Side-chain swaps in a minibinder for a HEPN domain-containing protein

The target is a HEPN domain-containing protein from Prolixibacteraceae.

Target sequence: MNFKTIAMEWESYYKEAADYYKTALGASEKKTLGNLVIYNVVAMSIENYMTSVLMKSGFIPEHSSISSMYRELKKNHNAPEEFHAEVRFMNRFMNFCSLEPTPEILPTDDEIKRMVSFATSLKEWTSDYLVTQP

Starting binder sequence: MKLEEFKAEVKAFRKEAKEVFQNSDEDPDEYLERIQKLGAMMEDFLDNLPGDFSSDFSDDDRKEFKQMIEILEVIIRRLQSREALLILRLQQ

Predicted structure:
Amino acid sequence: MNFKTIAMEWESYYKEAADYYKTALGASEKKTLGNLVIYNVVAMSIENYMTSVLMKSGFIPEHSSISSMYRELKKNHNAPEEFHAEVRFMNRFMNFCSLEPTPEILPTDDEIKRMVSFATSLKEWTSDYLVTQP
Amino acid sequence: MKLEEFKAEVKAFRKEAKEVFQNSDEDPDEYLERIQKLGAMMEDFLDNLPGDFSSDFSDDDRKEFKQMIEILEVIIRRLQSREALLILRLQQ
């Protein structure tokens, strides 16, 4: 049993977010993974960055979705308003499966680049918030 | 199992995962159980594939198979991440 507070675990989420970010960036640049896989890795990076900020503040997210965590970050942590459009863009691709037996609608390479760019911006904001501020 | 049957199972897992990720408003204990069941079923599915399942696939079929394995593996990781947070929340 870990006796530490929720705040200590934020570092684990931050580290995992950075690992997922590096994986998504590398895979996007070298095309080593399919775009649906890259989308999910980027989503995990974004989710873990957001979770790290919330948990450092002593808050366990009620819903671990990108949308719900962004609303909390905007409300209580001064997250940039410009992230809103990117959060909505990420939600367009919560389609892991079509109900139709058809070729999957996948994010394009340009759409993946936009998602990675959002993750980069979130990483920078998160680092300023967490690492440079006690 | 044949490739077409494998594809059908992958699509079913992806559909269930989408519903889990999109619908988190249910009772937390029921949601946790649903996450755990889906994760266990997906892990069991992958663990029960023979090591040489794809050995006589065409190059195109083997590429498609690899992509489907990769997406299932990342979905399992997403389910595990959601499970971990939910367990922490329920302990509070």
């Amino acid at each position: 049993m870990n006796f530490k507070t929720i705040a200590m675990e934020w570092e684990s989420y931050y580290k995992e977010a950075a690992d997922y970010y590096k994986t998504a960036l590398g895979a996007s640049e070298k095309k080593t993974l399919g775009n649906l896989v890259i989308y999910n890795v980027v989503a995990m990076s974004i989710e873990n960055y957001m979770t790290s900020v919330l948990m450092k503040s002593g808050f366990i997210p009620e819903h671990s979705s990108i949308s719900s965590m962004y609303r909390e970050l905007k409300k209580n942590h001064n997250a940039p308003e410009e992230f809103h459009a990117e959060v909505r863009f990420m939600n367009r691709f919560m389609n892991f499966c079509s109900l139709e037996p058809t070729p999957e609608i996948l994010p394009t390479d340009d759409e993946i680049k936009r998602m990675v760019s959002f993750a980069t911006s979130l990483k920078e904001w998160t680092s300023d918030y967490l690492v440079t501020q006690p | 199992m044949k490739l077409e049957e494998f594809k059908a199972e992958v699509k079913a897992f992806r559909k269930e995962a989408k519903e889990v990720f999109q619908n988190s408003d249910e009772d937390p204990d029921e949601y946790l159980e649903r996450i755990q069941k889906l994760g266990a079923m997906m892990e069991d599915f992958l663990d029960n594939l023979p090591g040489d399942f794809s050995s006589d696939f065409s190059d195109d079929d083997r590429k498609e198979f690899k992509q489907m394995i990769e997406i299932l593996e990342v979905i399992i990781r997403r389910l595990q991440s959601r499970e971990a947070l939910l367990i922490l929340r329920l302990q509070q």

Every structure here is computed, and every effect on binding is a model's judgment of the interface rather than a measurement.

Is the binder mutant I75L/R82K predicted to raise affinity, lower it or leave it alone? It raises it, and replaces the starting design as the reference. Both swaps sit in the binder's third helix. Ile75 rests against the target's Phe96, whereas Leu75 only grazes Asn40. Lys82 keeps Arg82's hydrogen bond to the target's Ser64 but gives up its salt bridge to Glu47. Nearby, the binder's Val74 trades the target's Met44 for Val37, and Leu85 trades Tyr13 for Pro61 and Ser64. These contacts offer no obvious reason for the gain, and this mutant alone cannot apportion it.

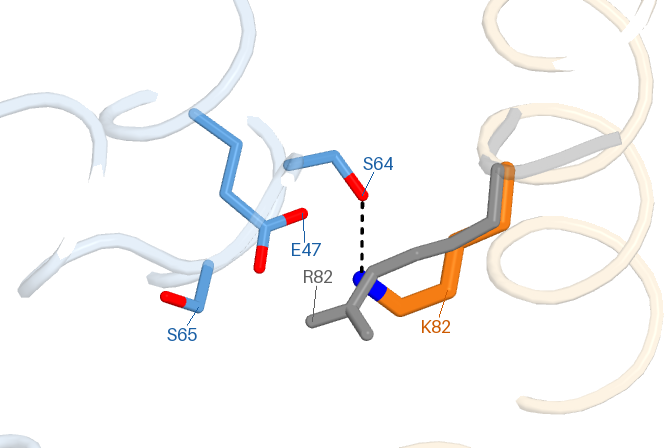
R82K near the target's Glu47, Ser64 and Ser65, with the old side chain gray, the new one orange and target residues blue. Each close-up shows one of several predicted models, with close polar atoms joined by dashes; the text goes by what most predictions agree on, which may be fewer bonds.

Does L75I, which restores the isoleucine, bind less well than the reference in the model? Yes, less well, so leucine stays. Leu75's light touch on the target's Asn40 gives way to no steady contact, and the binder's Val74 loses the target's Val37. Leucine probably matters through how it seats the helix, where its shape is more comfortable than that of beta-branched isoleucine.

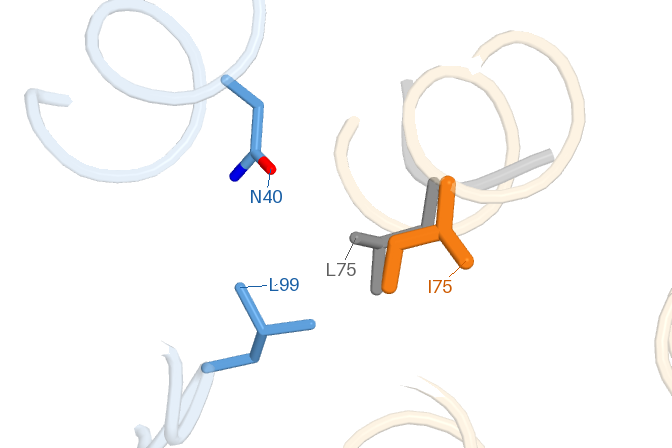
L75I with the target's Asn40 and Leu99.

Should we expect the target to be bound less tightly after R14Y? No, more tightly, and this becomes the reference. In the first helix, Arg14 lies against the target's Leu36 and forms a salt bridge with Glu104. Tyr14 keeps Leu36 and hydrogen-bonds to Asn40 instead, while the binder's Lys18 and Gln22 pick up the target's Met94. A rigid ring tipped with a hydroxyl plausibly suits a spot where greasy and polar side chains sit together.

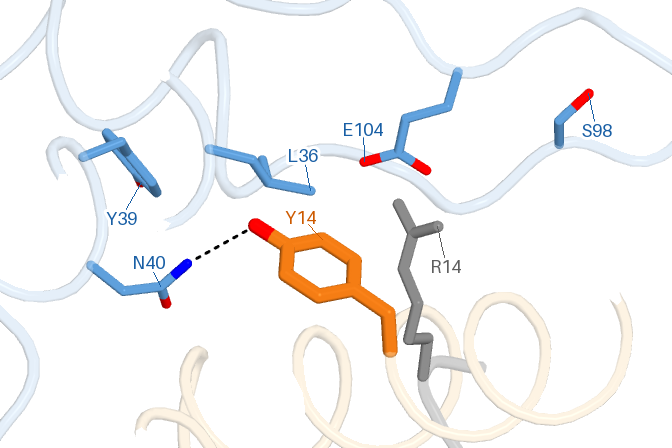
R14Y with the target's Leu36, Tyr39, Asn40, Ser98 and Glu104.

What does I71L do to predicted affinity? It enhances it and is carried forward. Either side chain, in the third helix, contacts the target's Leu36. Elsewhere, the binder's Arg77 gains a hydrogen bond to the target's Tyr20, and Arg89 loses one to the backbone of Glu62. Leucine may simply fit better, though the contacts do not settle it.

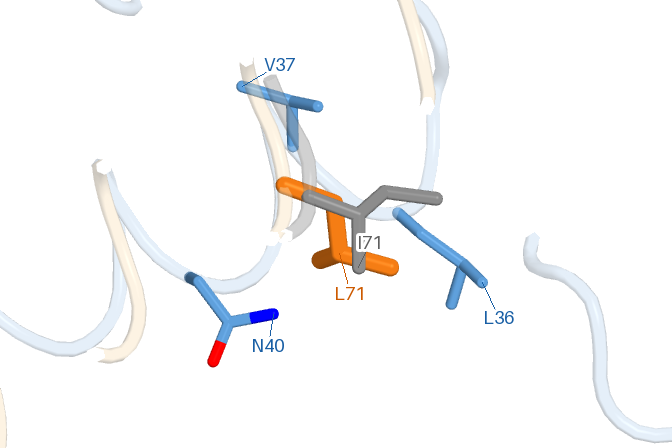
I71L with the target's Leu36, Val37 and Asn40.

Is S81N predicted to bind less well than the reference? No, about as well, and it is not kept. Ser81, in the third helix, skims the target's Asn48. The longer asparagine also comes near Glu16, Tyr20 and Met44, but engages none firmly, which may be why it adds nothing.

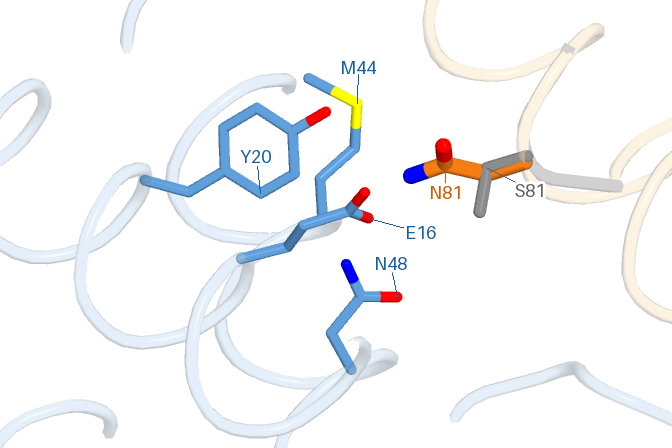
S81N with the target's Glu16, Tyr20, Met44 and Asn48.

Will the modelled hold on the target be looser after Y14V/K15V? Yes, looser, so the reference stands. Val14 loses both the contact with the target's Leu36 and the hydrogen bond to Asn40, while position 15 has no steady partner as lysine or valine. The bond from the binder's Arg77 to the target's Tyr20 also goes. Losing tyrosine's reach is the likely cause, although the second swap could contribute.

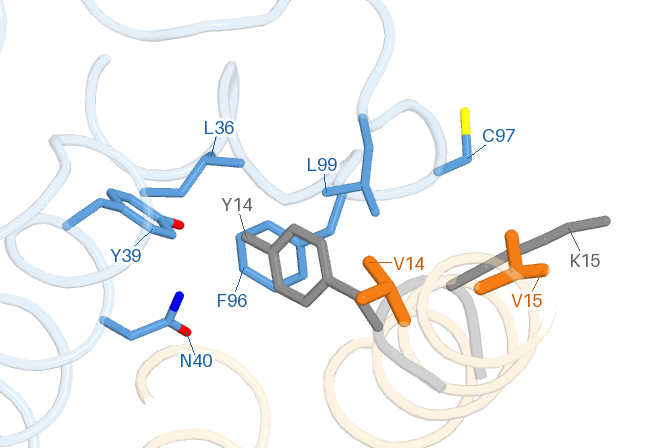
Y14V/K15V with the target's Leu36, Tyr39, Asn40, Phe96, Cys97 and Leu99.

Does L75H come out as affinity-enhancing, affinity-reducing or neutral in the prediction? Strongly affinity-reducing, and it is dropped. Where Leu75 grazes the target's Asn40, histidine presses against Phe96, and the binder's pose shifts. Its Tyr14 loses the target's Leu36 and Asn40, and its Lys18 loses Met94. A stiff, polar ring here seems to win a contact by unseating the first helix.

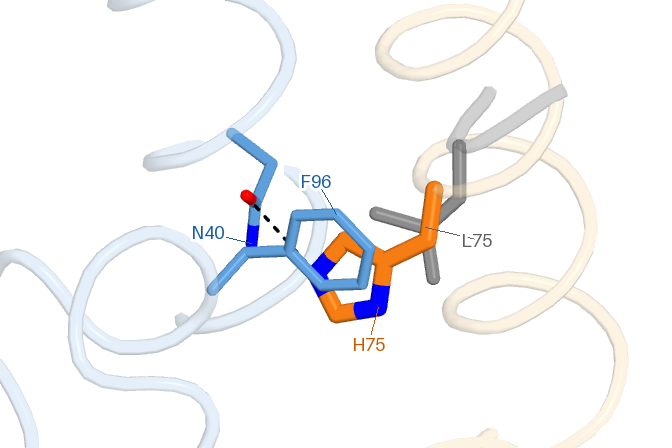
L75H with the target's Asn40 and Phe96.

Does E70R bind less well than the reference, as computed? No, about equally, so Glu70 stays. This third-helix side chain moves from the target's Val37 to Leu33. The binder's Gln67 gains Leu33 and a hydrogen bond to the backbone of Gly34, and Val74 reaches the target's Val41. Even a reversed charge makes little difference, suggesting that charge is unimportant here.

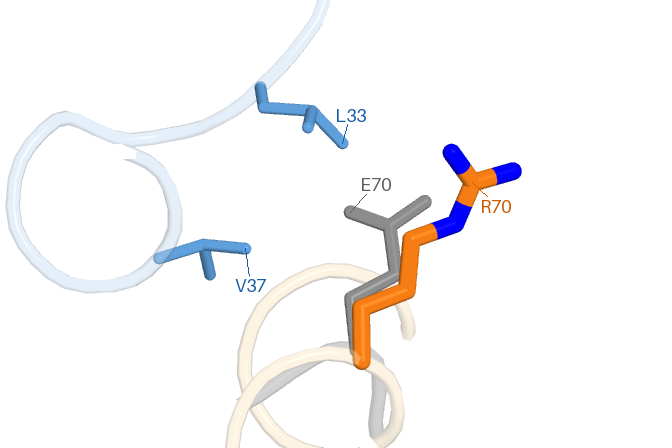
E70R with the target's Leu33 and Val37.

Is the target expected to be held less tightly after E70L? No, about as tightly, and the reference is unchanged. Leucine keeps glutamate's contact with the target's Val37, and the binder's Gln67 and Val74 make the same gains as with arginine. A hydrophobic side chain looks like a natural partner for valine, yet brings no clear benefit.

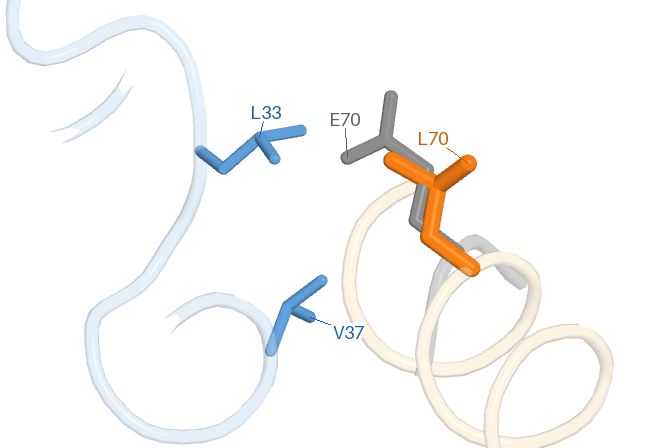
E70L with the target's Leu33 and Val37.

Which way does Q67L move predicted affinity? Down, so it is set aside. Gln67, in the third helix, sits against the target's Gly34, while leucine only brushes Gly34 and Val37. The binder's Glu19 gains the target's Phe96, but Tyr14 loses its hydrogen bond to Asn40. Glycine leaves backbone exposed, which may suit a polar amide better than a hydrocarbon.

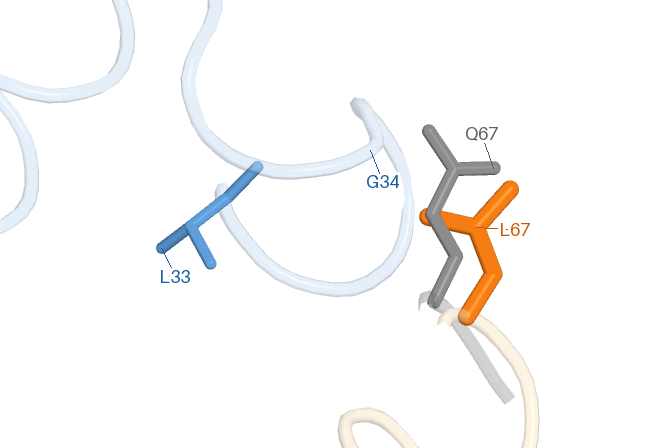
Q67L with the target's Leu33 and Gly34.

Does the model have L71A binding less well than the reference? Yes, less well, and Leu71 remains. Alanine still touches the target's Leu36, but the bond from the binder's Arg77 to the target's Tyr20 disappears. New contacts from the binder's Ser24 to His63 and Leu85 to Tyr13 do not compensate. Since both alanine and isoleucine trail leucine, size and shape probably both count here.

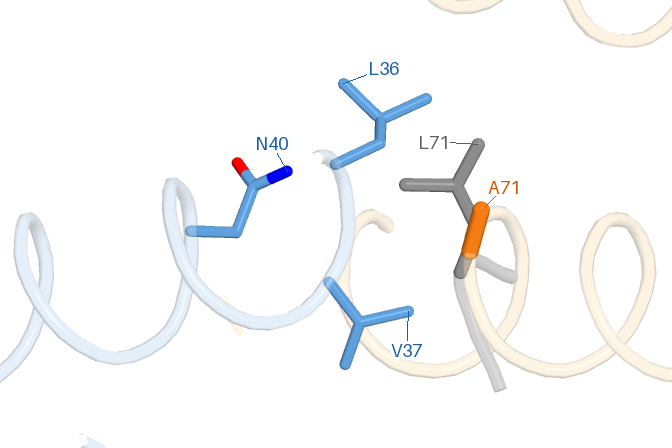
L71A with the target's Leu36, Val37 and Asn40.

Will predicted binding be less tight after K66R/V74I? No, about the same, and neither swap is kept. In the third helix, Lys66 just reaches the target's Thr32, while arginine finds no steady partner. Ile74 keeps valine's contact with the target's Asn40 and adds Val41. The binder's Ser81 gains the target's Met44, but the hydrogen bonds from Tyr14 to Asn40 and Arg77 to Tyr20 are lost. Extra packing may be offsetting lost polar contacts.

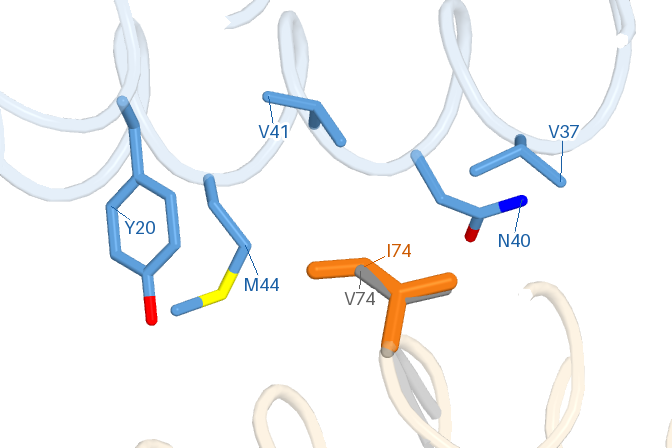
V74I with the target's Tyr20, Val37, Asn40, Val41 and Met44.

How does E70M rate for predicted affinity? Neutral, so it is not adopted. Methionine spans the target's Leu33 and Val37, where glutamate meets only Val37, and the binder's Gln67 and Val74 again gain contacts. With acidic, basic and greasy side chains faring alike, position 70 looks like a tolerant edge of the interface.

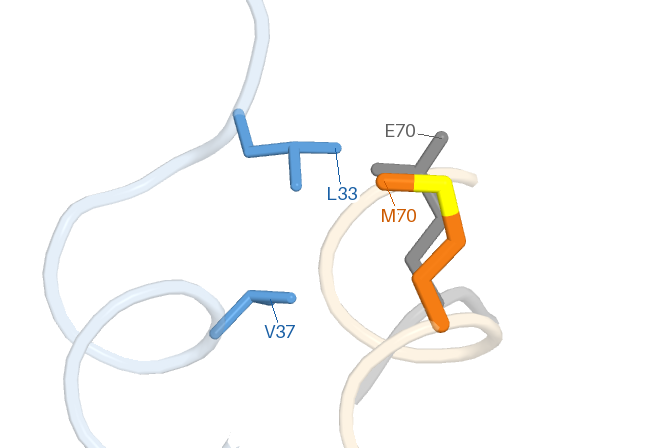
E70M with the target's Leu33 and Val37.

Is Q22A/S24E expected to bind less well than the reference? No, better, and it becomes the new reference. Ala22, in the first helix, gives up glutamine's packing and hydrogen bond with the target's Met94. In the adjoining loop, Ser24 has no steady contact, but Glu24 settles against the target's His63, Ser64 and Ser65. Its backbone hydrogen-bonds to His63, and it bonds to both the backbone and side chains of the serines. The binder's Tyr14 and Glu19 also gain the target's Glu104 and Phe96, respectively, while Arg77 loses Tyr20. A carboxylate is well suited to a loop offering amide and hydroxyl donors, so Glu24 is the likelier source of the gain, though neither swap is tested alone.

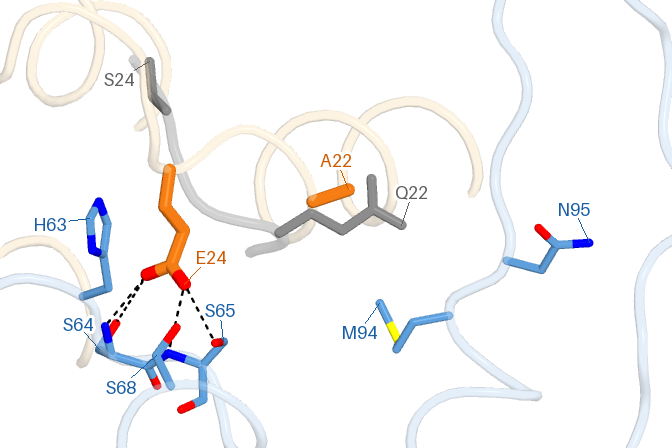
Q22A/S24E with the target's His63, Ser64, Ser65, Ser68, Met94 and Asn95.

Will the target be bound less tightly, by prediction, when S81N is made in this reference? No, about as tightly, and serine stays. Ser81 now skims the target's Met44 and Asn48, and asparagine again adds only glancing approaches to Glu16 and Tyr20. Proximity alone appears to earn little.

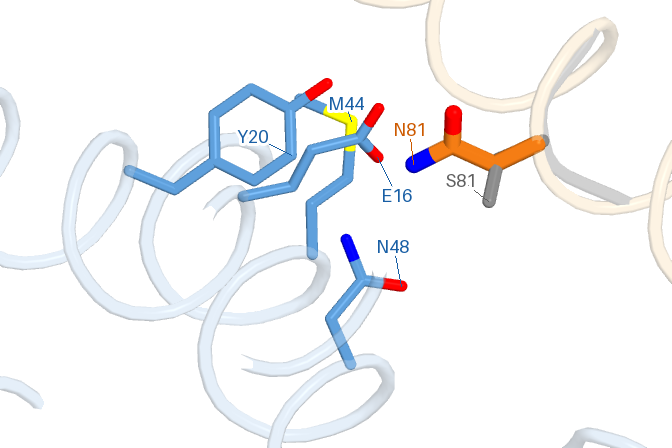
S81N beside the target's Glu16, Tyr20, Met44 and Asn48.

Is L88M/R89V computed to enhance affinity, reduce it or be neutral? Neutral, leaving the reference in place. Near the end of the third helix, Met88 keeps leucine's contacts with the target's Met1, Met55 and Ile60 and adds Tyr13. Val89 meets the target's Ile60 and Glu62, as arginine does, and the binder's Glu24 gains a hydrogen bond to Ser68. This patch seems to ask for nonpolar contact more than for arginine's charge.

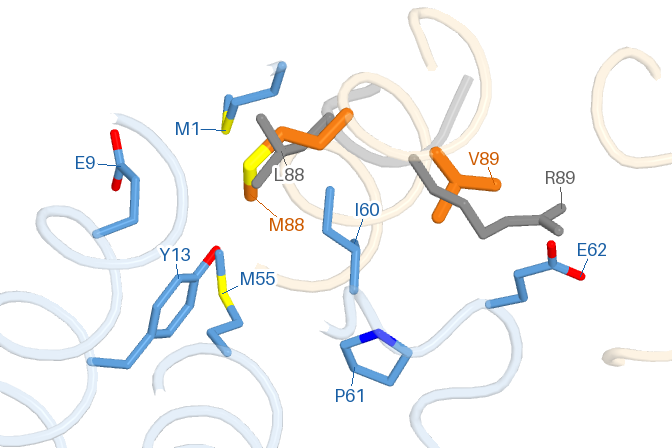
L88M/R89V with the target's Met1, Glu9, Tyr13, Met55, Ile60, Pro61 and Glu62.

Does E9A bind less well than the reference in the model? No, about as well, and it is not retained. The binder's position 9, in the first helix, has no steady target contact as glutamate or alanine. Its Tyr14 loses the target's Glu104 at no evident cost.

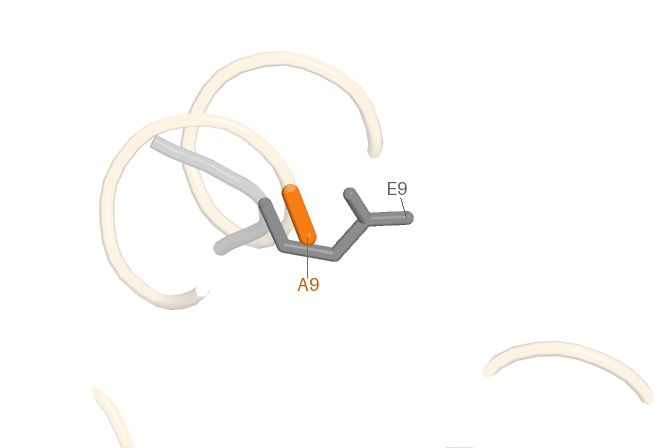
E9A, with no target residue close enough to be drawn.

Should the target be held less tightly in the prediction after L88M alone? No, about equally, so leucine stays. Methionine keeps the target's Met55 and Ile60 but loses Met1. Two similarly sized hydrophobic side chains appear interchangeable on this greasy patch.

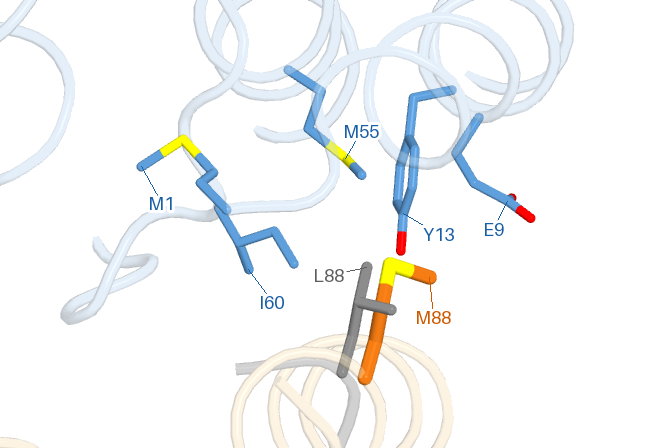
L88M with the target's Met1, Glu9, Tyr13, Met55 and Ile60.

What is the predicted effect of R78Y on affinity? A large reduction, and the swap is dropped. Arg78, midway along the third helix, hydrogen-bonds to the target's Asn40, lies against Met44 and forms a salt bridge with Glu47. With tyrosine, the model cannot place the binder reliably, so no new contacts can be described. Presumably a rigid, neutral ring cannot stand in for a flexible chain with a charged tip.

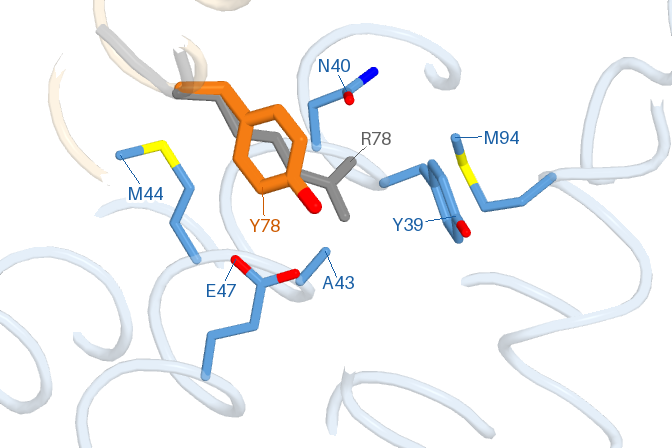
R78Y laid onto the reference's pose, with the target's Tyr39, Asn40, Ala43, Met44, Glu47 and Met94.

The best design overall carries R14Y/Q22A/S24E/I71L/I75L/R82K. It is predicted to bind far better than the starting design, with a confidently modelled interface.

Final binder sequence: MKLEEFKAEVKAFYKEAKEVFANEDEDPDEYLERIQKLGAMMEDFLDNLPGDFSSDFSDDDRKEFKQMIELLEVLIRRLQSKEALLILRLQQ

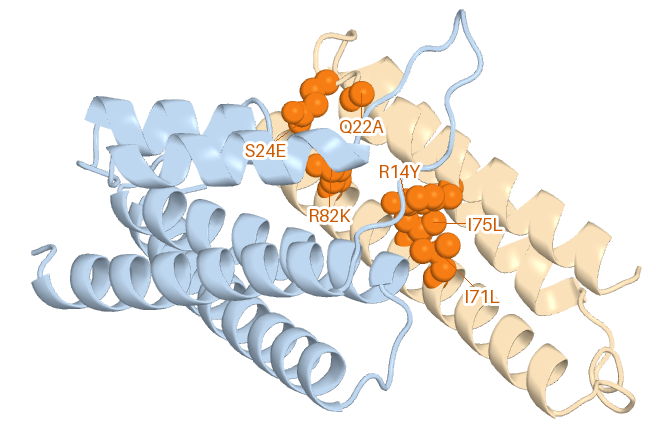
The whole final complex, with the target pale blue, the binder pale orange and side chains that differ from the start as orange spheres.

For this target, the predictions favor a binder with Arg78 engaging the target's Asn40, Met44 and Glu47, and Tyr14 covering Leu36 while hydrogen-bonding to Asn40. They favor leucine at binder positions 71 and 75, and glutamine over leucine at 67, beside the target's Gly34. The target's loop from His63 to Ser65 appears to want polar partners, supplied by Glu24 and Lys82, although each arrives with another swap. Further packing comes from the binder's Lys18 and Phe21 on the target's Met94, Val74 on Val37, Leu85 on Tyr13, Thr51 and Pro61, and leucine or methionine at 88 on Met55 and Ile60.

Binder positions 9, 70 and 81 tolerate the swaps tried, and extra contacts at 70 bring no predicted gain. The predictions argue most strongly against tyrosine at 78 and histidine at 75, and also against isoleucine at 71 or 75, alanine at 71, and paired valines at 14 and 15.